A histidine sits amid the binding site on NinB, a protein from Chitinophagaceae, offering both a ring to lean against and nitrogens for hydrogen bonding. The site also includes a patch rich in aromatic side chains and a strand bearing a proline.

The target, which may be a single domain of NinB: MSERVVHIENGKIANPAAIRKQFNELRDGMYLVKVSPRKVRSLSQNAYYWAVVCGMVRDGLRDAGYDDVLTDEDAHEVMKHLFLKKDIVNKKTDESIPSTRSTTELTTFEFSNYIEQIITWAAQYLNIVIPYPNEY

The starting minibinder, 72 residues long: MNYEGMTPEERKEERRRLINELMDIVKIEIGLMKEIKKAVKDGDKKKAKKALKRYEESDKEKKEVQEQLAEV

The predicted pose of the binder on its target:
Amino acid sequence: MSERVVHIENGKIANPAAIRKQFNELRDGMYLVKVSPRKVRSLSQNAYYWAVVCGMVRDGLRDAGYDDVLTDEDAHEVMKHLFLKKDIVNKKTDESIPSTRSTTELTTFEFSNYIEQIITWAAQYLNIVIPYPNEY
Amino acid sequence: MNYEGMTPEERKEERRRLINELMDIVKIEIGLMKEIKKAVKDGDKKKAKKALKRYEESDKEKKEVQEQLAEV
Repeated sequence: MSERVVHIENGKIANPAAIRKQFNELRDGMYLVKVSPRKVRSLSQNAYYWAVVCGMVRDGLRDAGYDDVLTDEDAHEVMKHLFLKKDIVNKKTDESIPSTRSTTELTTFEFSNYIEQIITWAAQYLNIVIPYPNEY
Repeated sequence: MNYEGMTPEERKEERRRLINELMDIVKIEIGLMKEIKKAVKDGDKKKAKKALKRYEESDKEKKEVQEQLAEV
């Protein structure tokens, strides 16, 4: 499946001649056009999470005075505790214990929602702006 | 607590204080989750109940702090 880059600035197509040329080269017929935000090709969603999200949250927490958050992994555990809590129910005892989900258990939608919650929280409470993957 | 008379700088310091309190509680709860999991695995019901009660008390405090943060 081929993908084409469209550049939007100030609500307008910034490269309209290139886009028109690409459409004019198609054979006559009906086509389905899909538009989605351009993703960073060199980074996966997981790599972005570890390299950008966890690192910036770690730094923001340390700036707020949390000396115990030393690594990206420490920030990861804090974020899971805040946004990926789940209860595990022991069917034999009916006891419910608190736990966290692994990020490897998340669907693409769930992982995106998890990251969005972190970005929102970090802006509100850590006063930091975590860039989305298409903003660097 | 009445936040309506605070300057922007006073609100920022109160938010910072509440964030510090929240993170202290999170650290305690992460430790308690590990303690509960171990006690359940060991079949030590008394220890598991005691740790879970402490977790639930901490979780109430965490929710109160989160509510205060939302107001500041």

The binder's first helix meets that histidine, His81, and spans the target from Tyr66, Trp121 and Tyr125 in the aromatic patch to Pro98 on the strand. Its second helix also reaches the target's Lys85. All structures and binding outcomes here are computed rather than measured. Each candidate makes one or more replacements in the parent, the best design so far.

## Candidate 1: Around the aromatic patch

Ile19Trp, Asn20Ile, Asp24Met and Leu69Ile together score below the starting design. In the parent, Ile19 and Leu69 rest against the target's Tyr125, while Asn20 hydrogen-bonds to the target backbone at Ala64. The candidate cannot be placed reliably, so its contacts are unknown. Tryptophan may crowd the patch, and isoleucine cannot make asparagine's side-chain hydrogen bond, but neither effect is isolated.

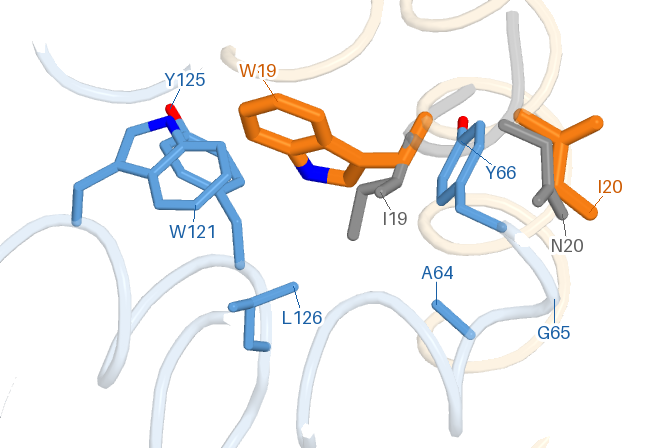
Ile19Trp and Asn20Ile laid onto the parent's pose, with old side chains in gray, new ones in orange, and target residues including Ala64, Tyr66 and Tyr125 in blue. Only one of the repeated predictions is pictured each time, with dashes for its possible hydrogen bonds; the text follows the consensus of the predictions, so the two can differ.

## Candidate 2: Histidine at 37

Lys37His is predicted to bind more tightly and becomes the parent. The lysine has no lasting contact with the target, whereas histidine lies against the target's Ile88 and Ser99 and hydrogen-bonds to the backbone of Pro98. The binder's Met33 also shifts from target His81 to Thr100. A compact polar ring probably suits this strand better than a long, mobile lysine.

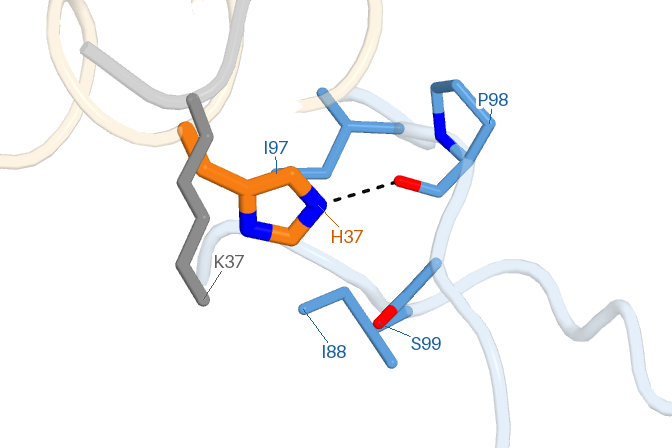
Lys37His beside the target's Ile88, Ile97, Pro98 and Ser99.

## Candidate 3: Neighbours in the first helix

With Met23Phe and Asp24Pro, the design ranks worse. The parent's Met23 nestles among the target's Leu61, Tyr66, Val78 and Trp121, and the candidate has no dependable binding geometry to compare. A rigid ring may fit poorly where methionine can bend. Proline, which lacks the backbone hydrogen that a helix relies on, could equally be responsible.

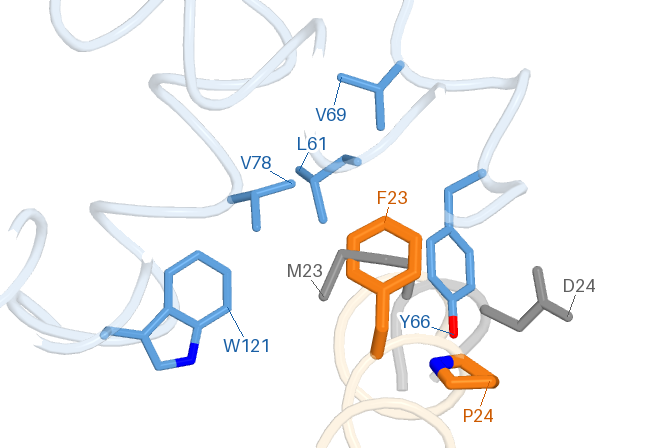
Met23Phe and Asp24Pro with the target's Leu61, Tyr66, Val78 and Trp121.

## Candidate 4: Glutamate and glycine

Asp24Glu with Ile36Gly is less likely to bind, by the model. Glutamate keeps a negative charge near the target's Asp68, just as aspartate does. Glycine gives up the isoleucine's hold on target Ile97 and Pro98, although the binder's His37 now reaches Ile97. Lost hydrophobic contact and glycine's tendency to loosen helices seem the likelier causes.

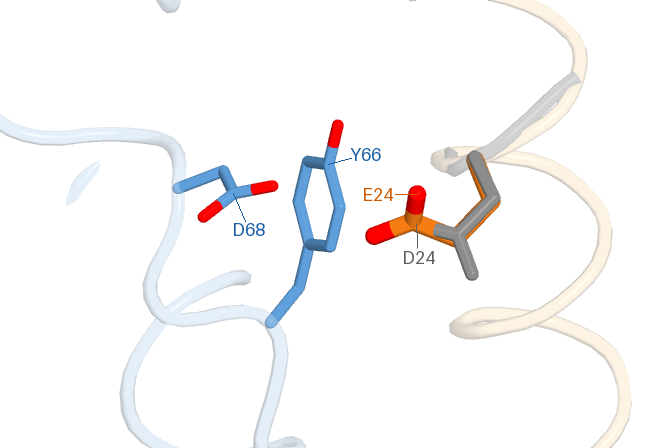
Asp24Glu near the target's Tyr66 and Asp68.

## Candidate 5: Positions 29 and 36

Glu29Thr plus Ile36Phe scores far below the parent. Glu29 normally hydrogen-bonds to the target's His81, and Ile36 covers the target's Ile97 and Pro98. Where the candidate sits is uncertain. Threonine may be too short to reach the histidine, or phenylalanine too bulky for the strand.

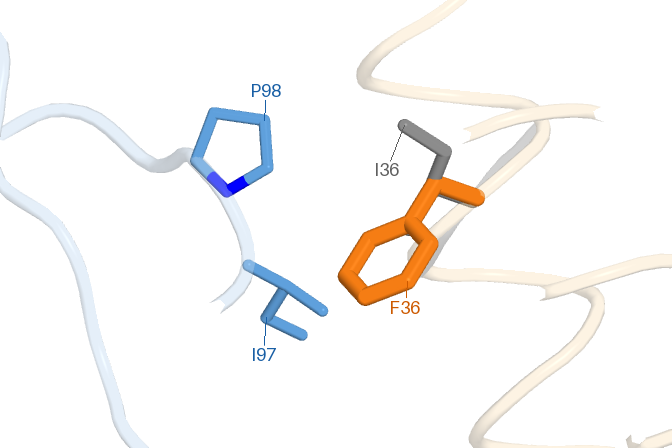
Ile36Phe laid onto the parent's pose, next to the target's Ile97 and Pro98.

## Candidate 6: Changing polarity on both helices

The combination of Ile19Glu, Asp24Asn, Tyr55Phe and Gln66Phe is predicted to bind more weakly. In the parent, Ile19 touches target Ala64 and Tyr125, and Tyr55 hydrogen-bonds to target Lys85. No trustworthy arrangement emerges for the candidate. Plausible costs include a charge in a hydrophobic spot at 19 and the missing hydroxyl at 55.

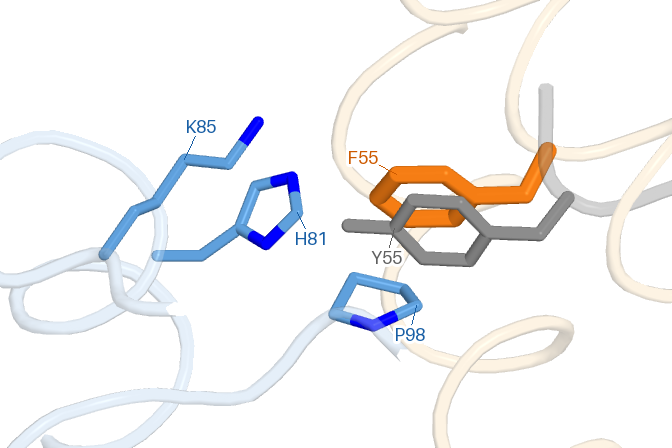
Tyr55Phe among the target's His81, Lys85 and Pro98.

## Candidate 7: Alanine at 26

Val26Ala, on its own, ranks worse. Valine fits against the target's Val78 and His81, and without it the model cannot settle on a placement. Since alanine is generally comfortable in a helix, the cost probably comes from leaving space unfilled at the interface.

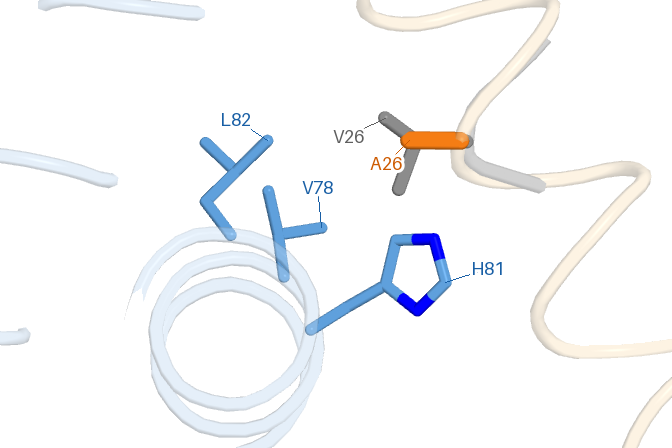
Val26Ala facing the target's Val78, His81 and Leu82.

## Candidate 8: A charge reversal

Glu29Arg scores below the parent. Like glutamate, arginine touches and hydrogen-bonds to the target's His81, but it also brings a positive charge close to Lys85. That target lysine loses its hydrogen bond with the binder's Tyr55 and its salt bridge with Asp59, while binder His37 leaves target Ile88. Repulsion seems to upset the surrounding network even though the histidine contact survives.

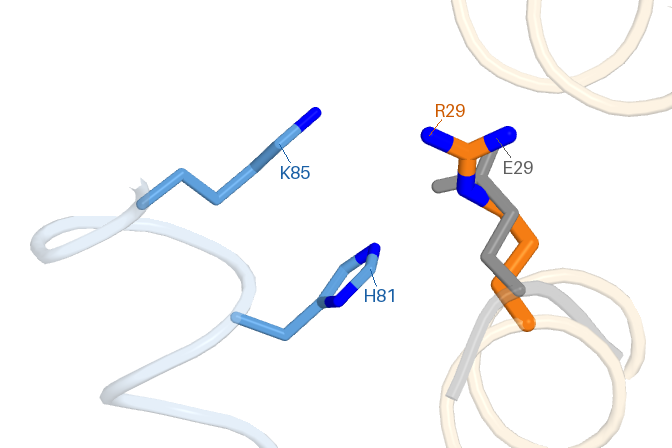
Glu29Arg with the target's His81 and Lys85.

## Candidate 9: A pair of lysines

Arg16Lys and Ala70Lys rank better, and both are carried forward. Lys16 stays against the target's Ala64 but drops arginine's hydrogen bond to the backbone of Asp63. Position 70 only grazes the target's Tyr125, before and after. These contacts do not explain the gain.

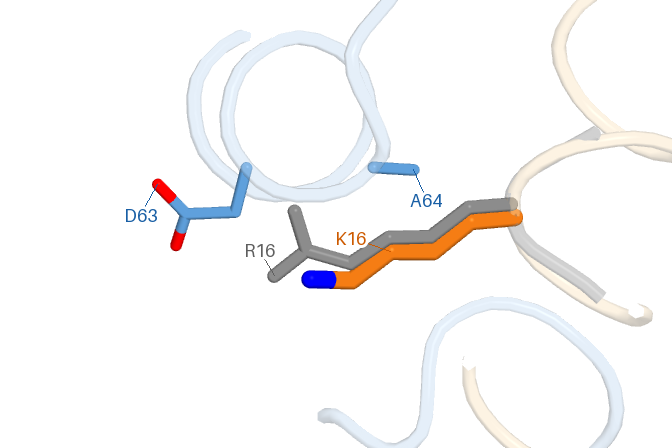
Arg16Lys beside the target's Asp63 and Ala64.

## Candidate 10: Lysine at 15

Arg15Lys scores about level with the parent and is not kept. Arginine leans on the target's Tyr125, whereas lysine hydrogen-bonds to the target backbone at Gln124. With the charge unchanged, this looks like a trade between interactions of similar value.

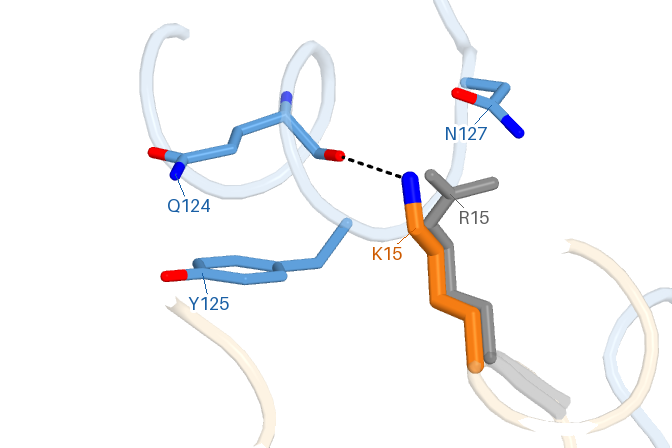
Arg15Lys near the target's Gln124, Tyr125 and Asn127.

## Candidate 11: A pair of leucines

Weaker binding is predicted for Asn20Leu with Met23Leu. Leu20 still meets the target's Gly65 and Tyr66 but lacks asparagine's hydrogen bonds to the target backbone. Leu23 keeps target Leu61 and Tyr66 while losing Val78 and Trp121, and binder Ile19 parts from target Leu126. Leucine may lack methionine's reach, though either replacement could carry the cost.

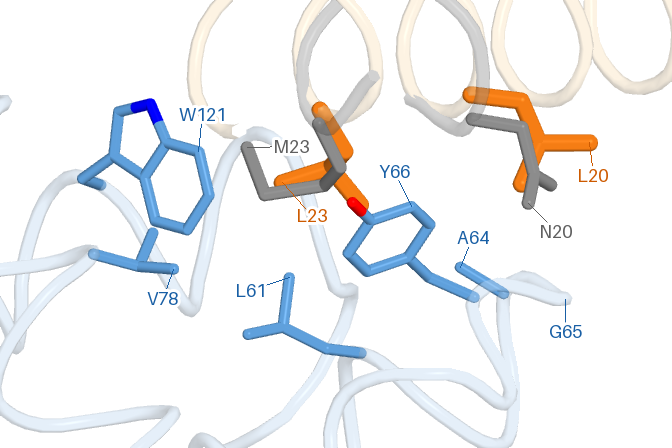
Met23Leu and Asn20Leu with the target's Leu61, Gly65, Tyr66, Val78 and Trp121.

## Candidate 12: Both ends of the interface

Asn20Met, Asp24Phe, Lys45Gln and Leu69Met together score far above the parent, and this candidate takes its place. Gln45 hydrogen-bonds to the target's Asn90 and settles against Thr93, which lysine only brushes. Met20 gives up asparagine's hydrogen bonds but stays on target Gly65 and Tyr66, so those bonds appear dispensable here.

Phe24, like the aspartate before it, hardly reaches target Tyr66, and Met69 keeps leucine's contact with target Tyr125. The new glutamine contacts may help, as may removing a negative charge from the neighbourhood of target Asp68, but no single replacement can claim the credit.

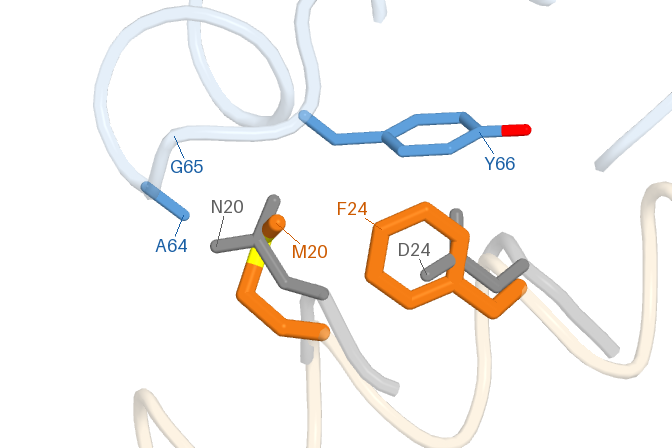
Asn20Met and Asp24Phe by the target's Ala64, Gly65 and Tyr66.

## Candidate 13: Isoleucine at 33

Met33Ile ranks about the same, so the parent stays. Methionine stretches along the target's Pro98, Ser99 and Thr100, while isoleucine reaches only Pro98. The binder's Tyr55 also loses touch with target His81. The contacts do not show why these losses cost so little.

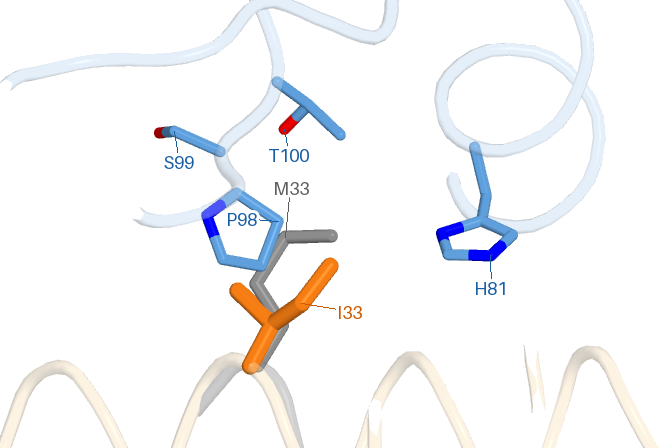
Met33Ile with the target's His81, Pro98, Ser99 and Thr100.

## Candidate 14: Threonines and aromatic rings

By the model, Met20Thr, Val26Phe, Glu29Thr and Gln45Tyr make the design far less likely to bind. The parent uses Met20 at target Gly65 and Tyr66, Gln45 at target Asn90, and both Val26 and Glu29 at target His81. The candidate's placement is too uncertain to interpret. Altering both of those histidine partners may be especially disruptive, although Glu29Thr, as in candidate 5, is not tested alone.

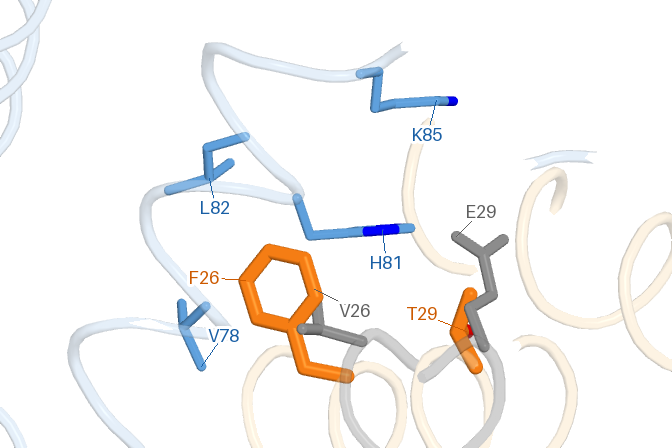
Val26Phe and Glu29Thr facing the target's Val78, His81, Leu82 and Lys85.

## Candidate 15: Positions 33 and 66

Pairing Met33Ile with Gln66Phe gives a design that scores below the parent. Gln66 only skims the target's Leu82, whereas phenylalanine meets Trp121 and Tyr125, and binder Ile19 gains target Ala64. However, Ile33 retains only target Pro98, and the binder's Ile30 and Tyr55 lose target Glu77 and His81, respectively. Because Met33Ile alone is roughly neutral, the phenylalanine is the likely burden, perhaps by shifting how the helices sit.

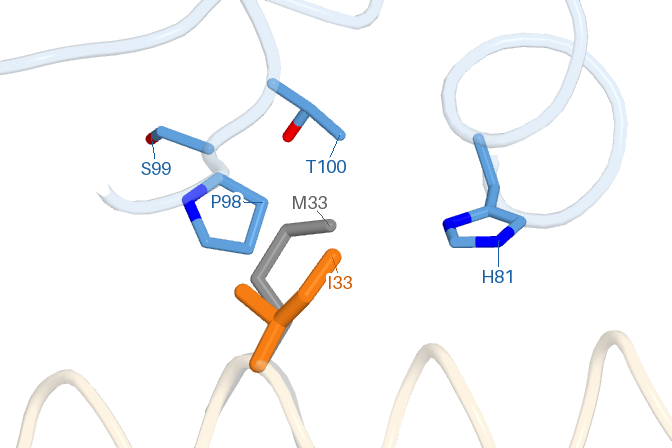
Met33Ile near the target's His81 and its Pro98 to Thr100 stretch.

## Candidate 16: Positions 33 and 49

Met33Ile with Lys49His ranks alongside the parent, and neither is adopted. His49 hydrogen-bonds to the target's Glu95, which lysine scarcely reaches, and binder Leu52 joins it there. Binder His37 trades target Ser99 for Ile88. Ile33 again keeps only target Pro98, and binder Tyr55 again leaves target His81. The gains and losses may simply balance.

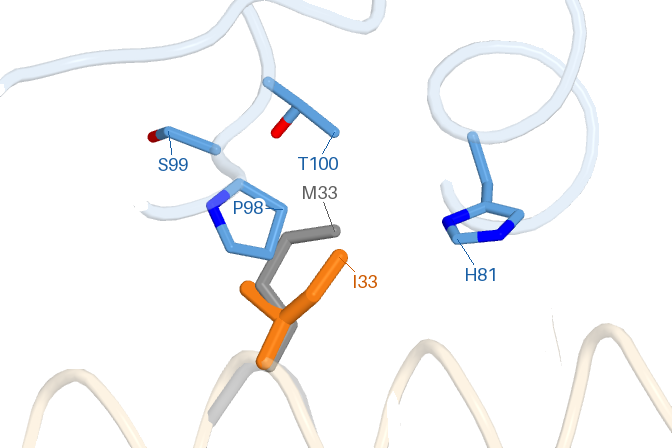
Met33Ile alongside target residues Pro98, Ser99, Thr100 and His81.

## Candidate 17: Near the amino terminus

Met6Trp and Arg15Ile yield a design predicted to bind more tightly, which becomes the parent. Position 6, in a binder loop, has no persistent target contact with either side chain. Ile15 takes over arginine's place against the target's Tyr125, and binder Ile19 gains contact with target Trp121. An uncharged, hydrophobic residue may suit the aromatic patch better, though an indirect effect of the new tryptophan remains possible.

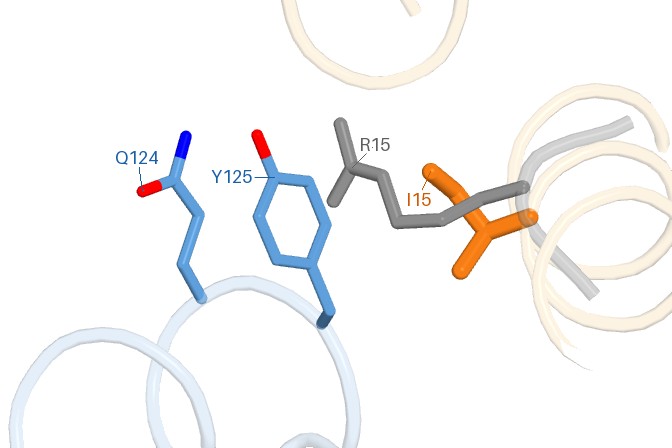
Arg15Ile beside the target's Gln124 and Tyr125.

## Candidate 18: Tyrosine and asparagine

Met33Tyr with Asp59Asn ranks far worse. Tyrosine keeps the target's Pro98 and Ser99 but loses Thr100. Neutral Asn59 cannot form aspartate's salt bridge and makes only glancing contact with target Lys85. Binder Tyr55 also leaves target His81, while binder His37 gains target Ile88. The missing salt bridge is a plausible cause, echoing candidate 8, but the tyrosine's bulk may contribute.

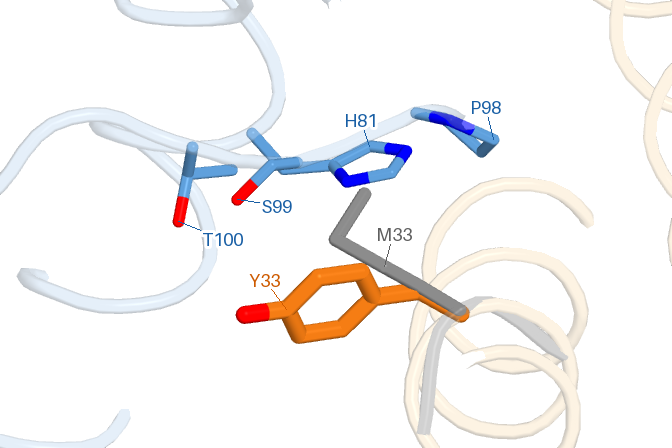
Met33Tyr with the target's His81, Pro98, Ser99 and Thr100.

## What NinB wants from a binder

The best design is candidate 17, which ranks far better than the start and has a confidently predicted interface. It carries Met6Trp, Arg15Ile, Arg16Lys, Asn20Met, Asp24Phe, Lys37His, Lys45Gln, Leu69Met and Ala70Lys.

Its sequence: MNYEGWTPEERKEEIKRLIMELMFIVKIEIGLMKEIHKAVKDGDQKKAKKALKRYEESDKEKKEVQEQMKEV

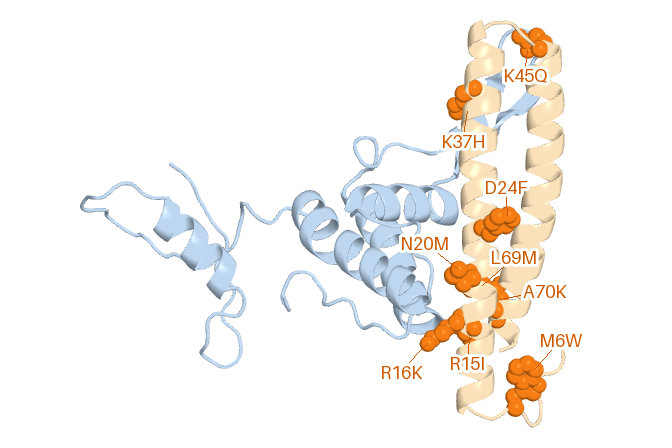
The final complex, with the target in pale blue, the binder in pale orange and side chains that differ from the start as orange spheres.

Around the target's aromatic patch, the predictions favor hydrophobic, non-aromatic binder side chains: isoleucines at 15 and 19, and methionines at 20, 23 and 69. This evidence comes largely from grouped replacements, so it supports the combination more firmly than any one member.

In the middle, they favor Val26 filling the space by target Val78 and His81, and Glu29 hydrogen-bonding to that histidine. The target's Lys85 appears best served by a hydroxyl at binder position 55 and a negative charge at 59.

Along the strand, the favored binder covers target Pro98 with Ile36 and methionine or isoleucine at 33, and bonds to its backbone through His37, the only gain traced to a single replacement. Binder Gln45 adds a polar contact with target Asn90.

The predictions argue against a positive charge at 29 and against trimming 26 to alanine. More tentatively, they disfavor proline or glycine within the first helix, threonine at 29, a neutral residue at 59, and aromatic rings at 19, 23, 26, 33, 36 or 66. A new contact is worth judging together with whatever it displaces elsewhere.